# A minibinder at the strand edge of a Fur family regulator

The binder covered an exposed β-strand, a neighbouring helix and the largely hydrophobic surface between them on its target, a Fur family peroxide stress response transcriptional regulator.

Target sequence: MRYSRQRELVLRQVQNRCDHPTADDIYLAIREDCPGLSLGTVYRNLNGLVEMGRVRRVSIPGMADRFDRTLSEHDHLYCTRCGKVEDVFLDKTAINQMIEARKDLAIEHVSLNLYGLCSACREAGRS

Starting sequence of the 65-residue minibinder: QPIYLKIMILLKDKDSSPEKVRELAMELAEKVAKQLDENVLIEAFAAEDEEQFKEALKEFIKRNQ

Computed backbone of the complex, before any changes:
Amino acid sequence: MRYSRQRELVLRQVQNRCDHPTADDIYLAIREDCPGLSLGTVYRNLNGLVEMGRVRRVSIPGMADRFDRTLSEHDHLYCTRCGKVEDVFLDKTAINQMIEARKDLAIEHVSLNLYGLCSACREAGRS
Amino acid sequence: QPIYLKIMILLKDKDSSPEKVRELAMELAEKVAKQLDENVLIEAFAAEDEEQFKEALKEFIKRNQ
Repeated sequence: MRYSRQRELVLRQVQNRCDHPTADDIYLAIREDCPGLSLGTVYRNLNGLVEMGRVRRVSIPGMADRFDRTLSEHDHLYCTRCGKVEDVFLDKTAINQMIEARKDLAIEHVSLNLYGLCSACREAGRS
Repeated sequence: QPIYLKIMILLKDKDSSPEKVRELAMELAEKVAKQLDENVLIEAFAAEDEEQFKEALKEFIKRNQ
């Protein structure tokens, strides 16, 4: 696979952040270092990195995709005020046992989706 | 501020009973709520496909903006 400086810059943006950036966030962060870079090119590089297993895509219907440096499975809180995504780490042992015990259901996938105020928005709402 | 928990259960077979799916979703939701320090409002949701889930999520976000 051919080396690409643009792809490397995009990957580093995802790897160096914990805020799950959008393609727009990444574009704005690197546009001065890479003149002529388009938002479309950033998105194409992100799609390639997801296909290669180097980043994870976090999709929320009706919202821009976000990109996550953490490759292991975990859950997310979607902030209904600011739109940011926060990681949620749940002990899945009992949850997975309950799913596996339901042999009367042909379960393909279970998704846990959390919505509310993130830590920052909760603190900002305090007087 | 409450946290809303939606649980999507995607099935391989569309002929499964919706009541069994809802029952499992509520049981899972109770386990999740016990791990959270917040006031948790739970919506259990059984979906047959990913598009049904996406539409429900859009409505939820719109309702809570």

The binder's first strand paired with the target from Glu108 to Tyr115, its first helix lay against target Ile95, Met98 and Ile99, and its second helix reached target Pro61. Below, residues numbered above 65 are always the target's, and the others are the binder's unless marked.

Every structure and every verdict on binding here was computed, and none was measured. Each variant was made from the best design so far, called the reference, and its mutations were carried forward only if it outranked that design.

## 1. L5F, I9V and K12G

In the starting design, Leu5 rested on target Leu114 and Ile9 on Ile107 and Val110, while Lys12 made a backbone hydrogen bond to Ala106. Replacing all three was predicted to be damaging. Phe5 still met Leu114, but Val9 only grazed the target and Gly12 lost the hydrogen bond, suggesting that this end of the strand had loosened.

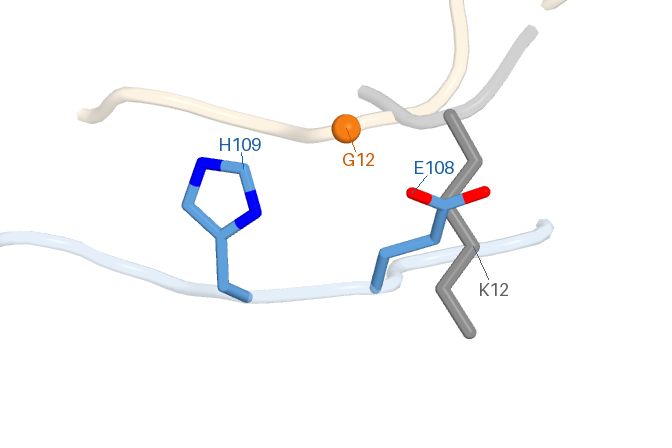
K12G near target Glu108 and His109, with the old side chain in gray, the new residue in orange and the target in blue. The close-ups each come from a single predicted structure, whose polar contacts are dashed; the text follows the consensus of the predictions, so the two can differ.

## 2. I7W, L10F and Q35S

Ile7 had touched target Leu112, Leu10 had lain across Glu108 and His109, and Gln35 had met Leu90 and hydrogen-bonded to the Asp91 backbone. The variant ranked lower. Trp7 added Val110, but Phe10 kept its backbone pairing while losing its packing against Glu108. Ser35, probably too short to reach, held no lasting contact.

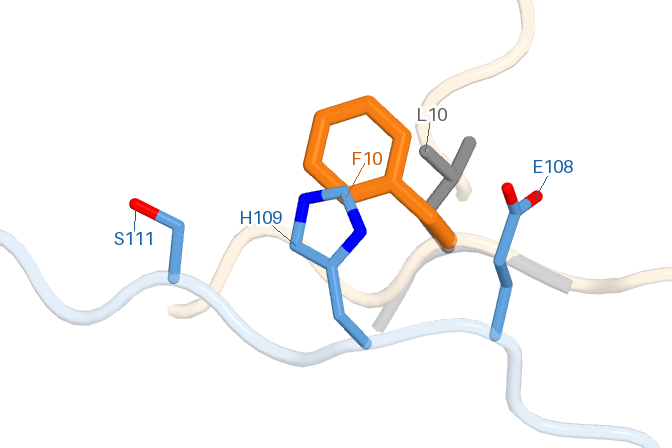
L10F beside target Glu108, His109 and Ser111.

## 3. I7V, L41I and I61A

Of these residues, only Ile7 had a steady partner, target Leu112. The mutations were predicted to be tolerated, without advantage. Val7 retained Leu112, and Ala61 met target Pro61 as Lys54 left it. A smaller branched side chain apparently sufficed at position 7.

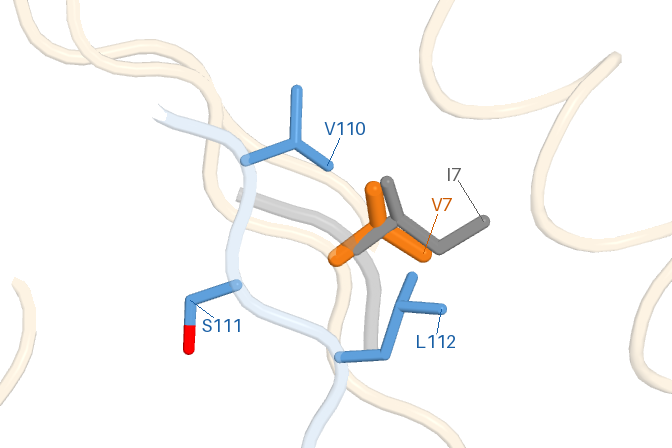
I7V opposite target Val110, Ser111 and Leu112.

## 4. Y4Q, K20N and Q35N

Tyr4 had paired with and leaned on target Tyr115, Lys20 had formed a salt bridge with Asp104, and Gln35 had bonded to the Asp91 backbone. This variant ranked about level with the reference. Gln4 kept the backbone pairing, Asn20 hydrogen-bonded to Arg102 and Asp104, and Asn35 preserved the bond to Asp91. The new amides seemed to be adequate polar substitutes.

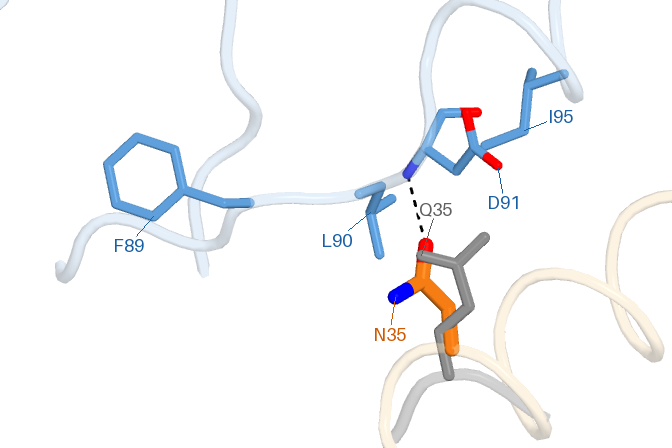
Q35N with target Phe89, Leu90, Asp91 and Ile95.

## 5. I7V, L28K and Q35I

Leu28 had sat among target Ile95, Met98 and Ile99, with Ile7 on Leu112 and Gln35 at Leu90 and Asp91. The variant was expected to be a far weaker binder, and it could not be placed reliably on the target. Since I7V had been tolerated earlier, the likelier causes were a charge in a hydrophobic patch at position 28, the loss of a hydrogen-bonding side chain at 35, or both.

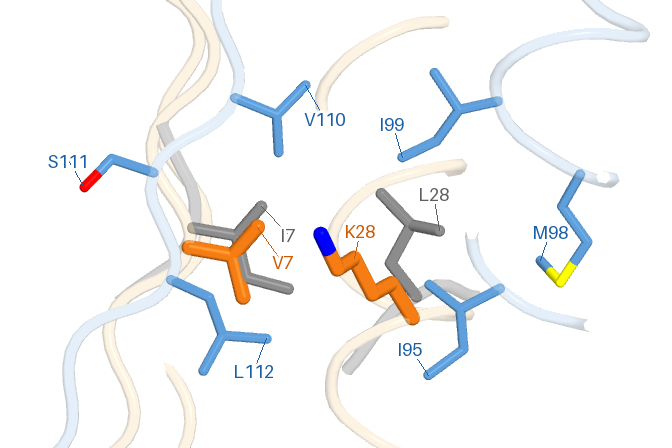
L28K and I7V with target Ile95, Met98, Ile99 and Leu112.

## 6. Q35E, E38Y and K54R

Gln35 had bonded to the backbone of target Asp91, Glu38 had formed a salt bridge with Arg122, and Lys54 had touched target Pro61. Together the mutations were predicted to be severely damaging, and no dependable model of the complex emerged. Glu35 may have been repelled by Asp91, and tyrosine could not replace the charge of Glu38, but neither effect was isolated.

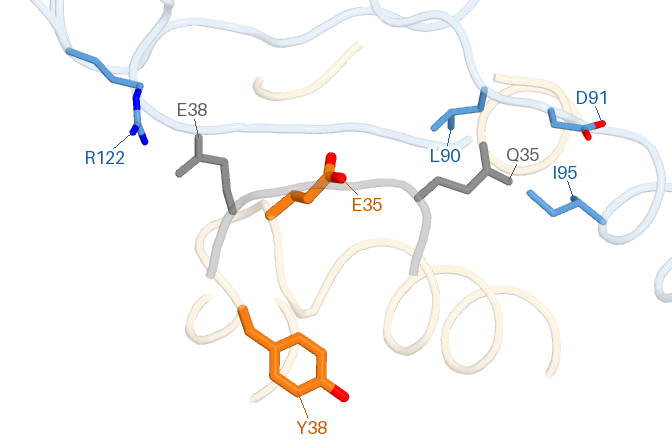
Q35E and E38Y, laid onto the earlier pose, with target Leu90, Asp91 and Arg122.

## 7. K6H, L24Y and I61D

Lys6 had paired with the backbone of target Asn113, Leu24 had touched Arg102, and Ile61 had lacked a steady partner. The combination ranked lower. Tyr24 spread across Met98, Ile99, Arg102, Leu105 and Ile107, yet Ile9 lost Val110 and Leu28 lost Ile99. The large ring may have won its contacts by displacing its neighbours.

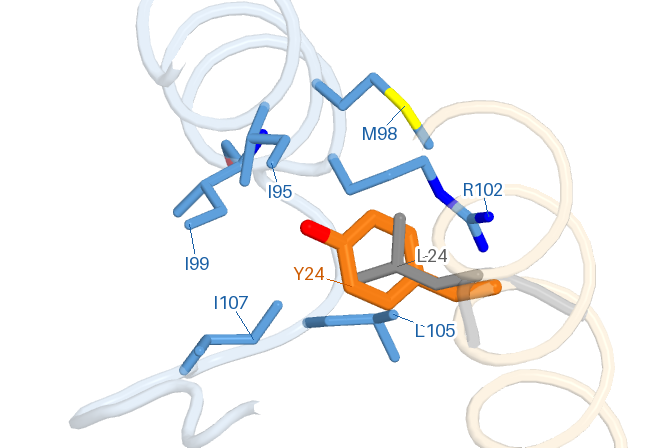
L24Y among target Met98, Ile99, Arg102, Leu105 and Ile107.

## 8. L5F, L36F and N64G

Leu5 and Leu36 had shared target Leu114, while Asn64 had made no lasting contact. A weaker binder was expected from these mutations. Both new rings met Leu114, and Phe36 added Val88 and Leu90, so the contacts alone did not explain the decline. Crowding was possible, as was a helix destabilized by Gly64.

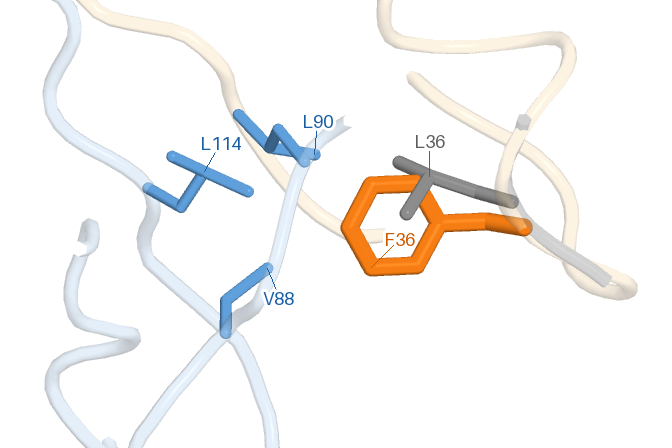
L36F with target Val88, Leu90 and Leu114.

## 9. Q1F, I7T and D13F

Gln1 had rested on target Leu117 and Ile7 on Leu112, and Asp13 had brushed Ala106. The ranking hardly changed. The strand, however, slid by two residues, so that Lys6 paired with Tyr115, Met8 with Asn113 and Leu10 with Ser111. Phe13 met Ile107 and Phe1 came free. Such a shift keeps alternating side chains on their original faces, which may explain the tolerance.

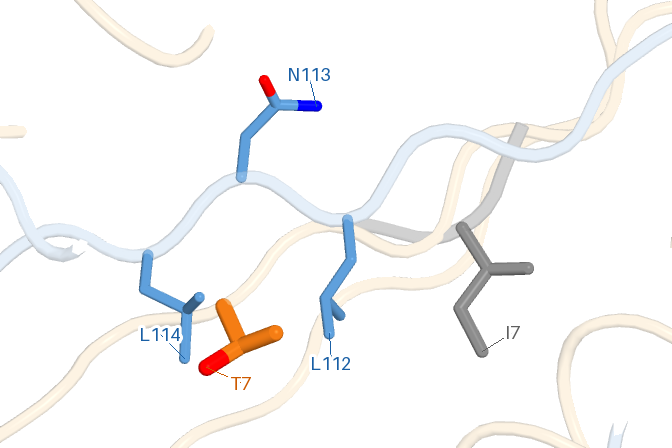
I7T with target Leu112, Asn113 and Leu114, the old binder laid onto the new pose.

## 10. M8V, K31E and N64F

Met8 had paired with the backbone of target Ser111, Lys31 had touched Met98, and Asn64 had no regular partner. These mutations were predicted to be advantageous, and the variant became the reference. Val8 and Glu31 kept the old contacts, while Phe64 settled against Thr80 and Tyr115. The added aromatic packing and valine's preference for strands could each have helped, outweighing losses that included the Lys20 salt bridge.

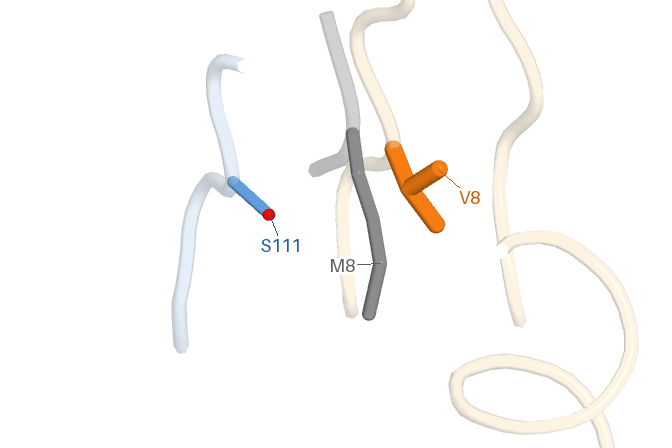
M8V opposite target Ser111.

## 11. L24V, L28S and L57P

In the new reference, Leu24 touched target Arg102 and Leu105, Leu28 touched Met98 and Ile99, and Leu57 met target Pro61. The replacements were predicted to be tolerated. Val24 kept Arg102, Ser28 only skimmed its patch, and Pro57 added Asn113. New contacts from the second helix may have offset the thinner packing of the first.

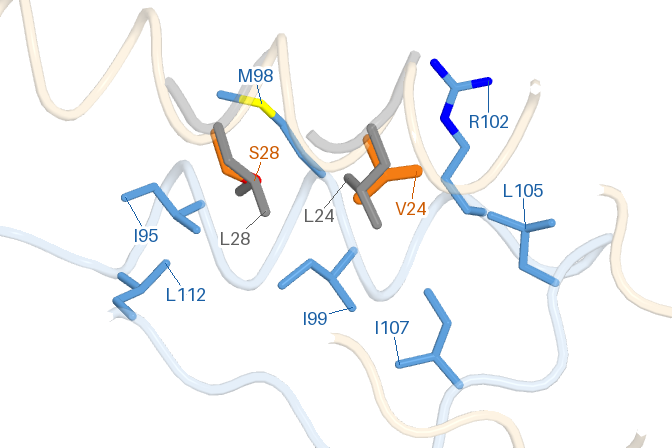
L24V and L28S facing target Ile95, Met98, Ile99, Arg102 and Leu105.

## 12. Q1S, K6G and E27D

Gln1 had lain against target Leu117, Lys6 had bonded to Asn113 through its backbone, and Glu27 had grazed Met98 and Arg102. The variant ranked higher and took over as the reference. Gly6 preserved the hydrogen bonds, which needed no side chain, while Ser1 and Asp27 made only glancing contact. Nothing in these contacts accounted for the gain.

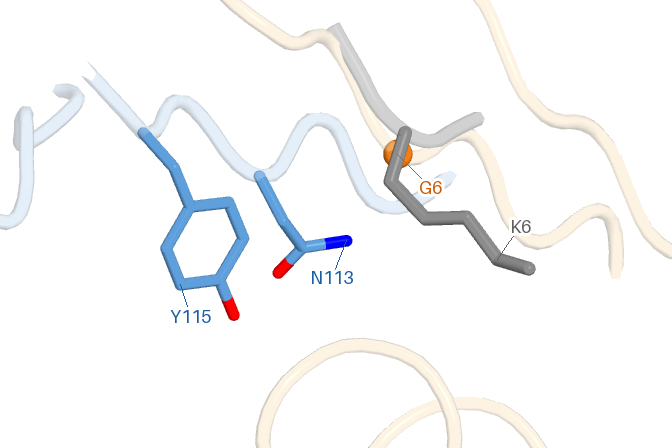
K6G beside target Asn113 and Tyr115.

## 13. G6A, I7V and K58L

Gly6 had paired with target Asn113, Ile7 had touched Leu112, and Lys58 had rested on target Pro61. The variant was expected to bind about as well as the reference and was not retained. Each new residue kept its predecessor's partner, consistent with interactions that depended on backbone or simple aliphatic surface.

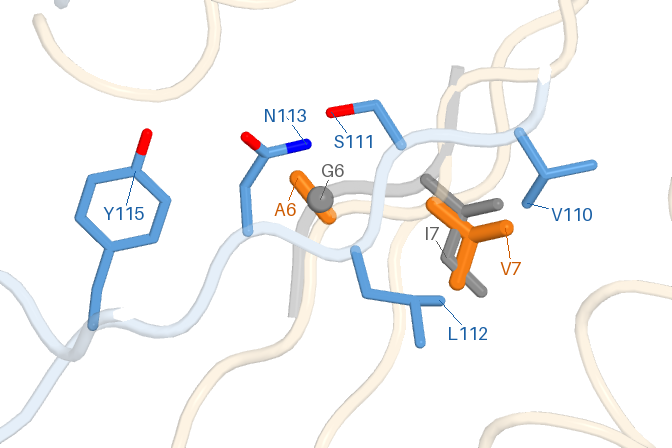
G6A and I7V with target Val110, Leu112, Asn113 and Tyr115.

## 14. D13E, N39E and K58L

In the binder's loops, Asp13 had brushed target Ala106 and Asn39 had no steady contact; in the second helix, Lys58 had met target Pro61. A stronger binder was expected, and this variant became the reference. Glu13 and Glu39 gained no partners, and Leu58 only grazed target Pro61 and Gly62, leaving the improvement unexplained. K58L had brought no evident gain in variant 13, hinting that the glutamates contributed.

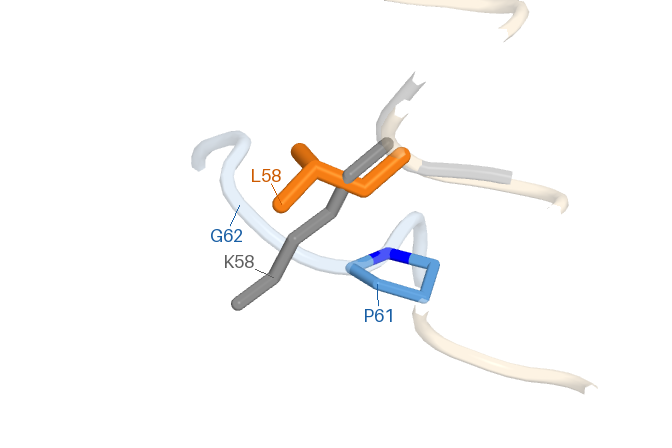
K58L near target Pro61 and Gly62.

## 15. L5Y, L11M and F53N

Leu5 had nestled against target Leu112 and Leu114, Leu11 had skimmed Leu105 through Glu108, and Phe53 had covered His109 and Ser111. The variant ranked far lower. Tyr5 now paired with Tyr115, and Met11 with Glu108 and His109, while Asn53 scarcely reached the target. The strand had apparently slipped by one residue, and both that slip and the missing ring could have been costly.

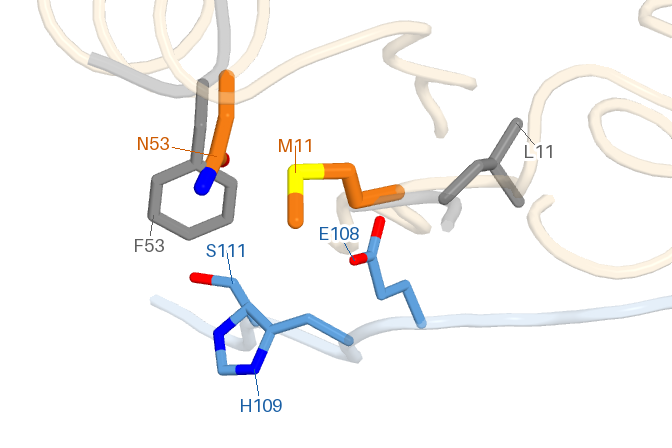
L11M and F53N with target Glu108, His109 and Ser111, the old binder laid onto the new pose.

## 16. L5P, V21G and F53M

Leu5 had engaged target Leu112 and Leu114, Val21 had lightly touched Leu105, and Phe53 had lain over His109 and Ser111. The set was predicted to be highly damaging. Pro5 kept only Leu114, Gly21 stayed marginal, and Met53 just brushed Ser111. Proline suits strands poorly and glycine weakens helices, so the fold may have suffered along with the packing.

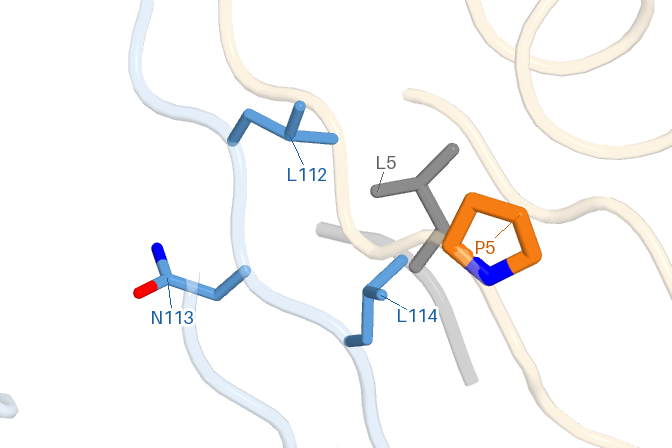
L5P opposite target Leu112, Asn113 and Leu114.

## 17. K20S, E39T and L41I

Lys20 had leaned on target Asp104 and Leu105, whereas Glu39 and Leu41 had no lasting contacts. The variant ranked alongside the reference. Ser20 kept Leu105 and hydrogen-bonded to Arg102 and Asp104, and the other two positions remained unengaged. As with asparagine earlier, a short polar residue seemed sufficient here.

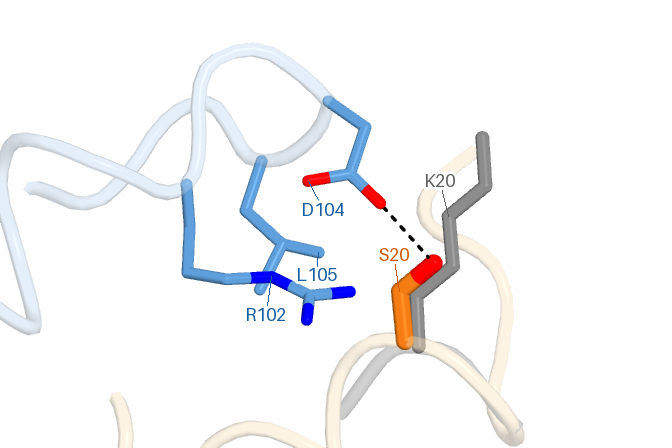
K20S with target Arg102, Asp104 and Leu105.

## 18. K12Y, D27E and L28H

Lys12 had paired with target Ala106 and touched Ile107 and Glu108, Asp27 had grazed Met98, and Leu28 had sat on Met98 and Ile99. The result was expected to be a much weaker binder, and its position on the target was uncertain. D27E merely restored the starting residue, which cast suspicion on the others. Histidine, like lysine, may have been too bulky a polar group for a site that accepted serine, although Tyr12 could also have been responsible.

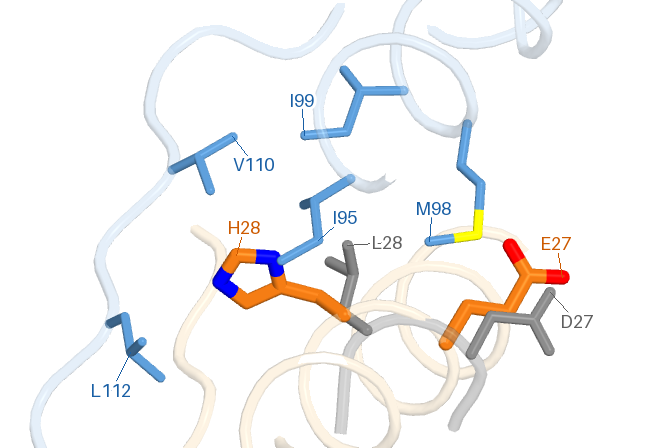
L28H and D27E with target Ile95, Met98 and Ile99.

## 19. P2I, L11R and F53N

Pro2 had just reached target Tyr115 and Gly116, Leu11 had skimmed Leu105 through Glu108, and Phe53 had covered His109 and Ser111. This variant ranked much lower. Ile2 and Arg11 remained peripheral, Asn53 lost steady contact, and the salt bridge between Glu38 and Arg122 disappeared. Removal of Phe53, shared with variants 15 and 16, was a plausible cause but was never tested alone.

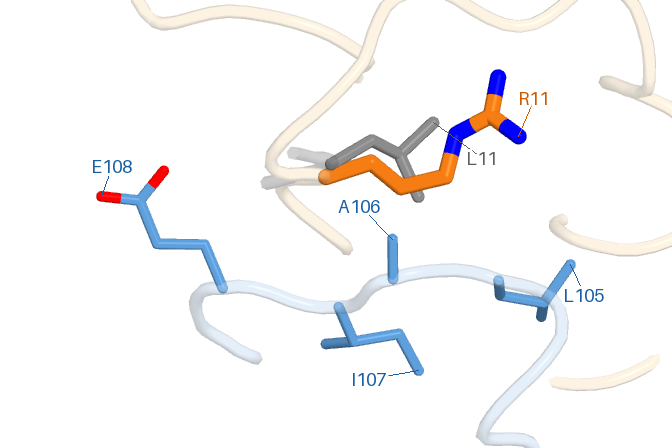
L11R beside target Leu105, Ala106, Ile107 and Glu108.

## The best design and what the target favored

Variant 14 was the best design and ranked far higher than the start, with a confidently predicted interface. It carried M8V, K31E and N64F from variant 10, Q1S, K6G and E27D from variant 12, and its own D13E, N39E and K58L.

Final sequence: SPIYLGIVILLKEKDSSPEKVRELAMDLAEEVAKQLDEEVLIEAFAAEDEEQFKEALLEFIKRFQ

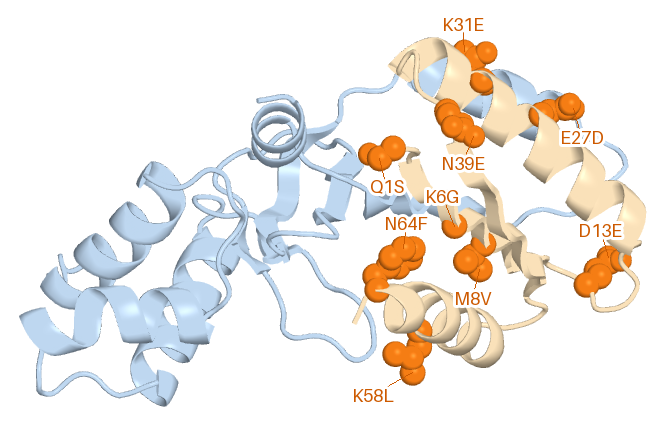
The final complex, with the target in pale blue, the binder in pale orange and side chains that differ from the start as orange spheres.

The predictions favored a binder strand whose backbone at positions 4, 6, 8, 10 and 12 paired with the target from Tyr115 back to Ala106. Between these, they favored aliphatic side chains at 5, 7 and 9 against target Leu114, Leu112, Val110 and Ile107. Valine served at 7, but every variant that replaced Leu5 ranked lower.

In and beyond the first helix, the favored design placed leucines at 24 and 28 on the target's helix, although smaller residues were tolerated. It kept an amide at 35 for the Asp91 backbone and Glu38 opposite Arg122, while position 20 accepted several polar residues. In the second helix, the predictions favored aromatic rings, with Phe53 over His109 and Ser111, and Phe60 and Phe64 around Tyr115.

Because mutations always came in groups, the warnings were inferences. The predictions disfavored aromatics or proline at 5, large polar residues at 28, and loss of Lys12, the amide at 35 or the ring at 53. Variants with aromatics at 7, 24 or 36 also ranked lower, even though those rings touched more of the target.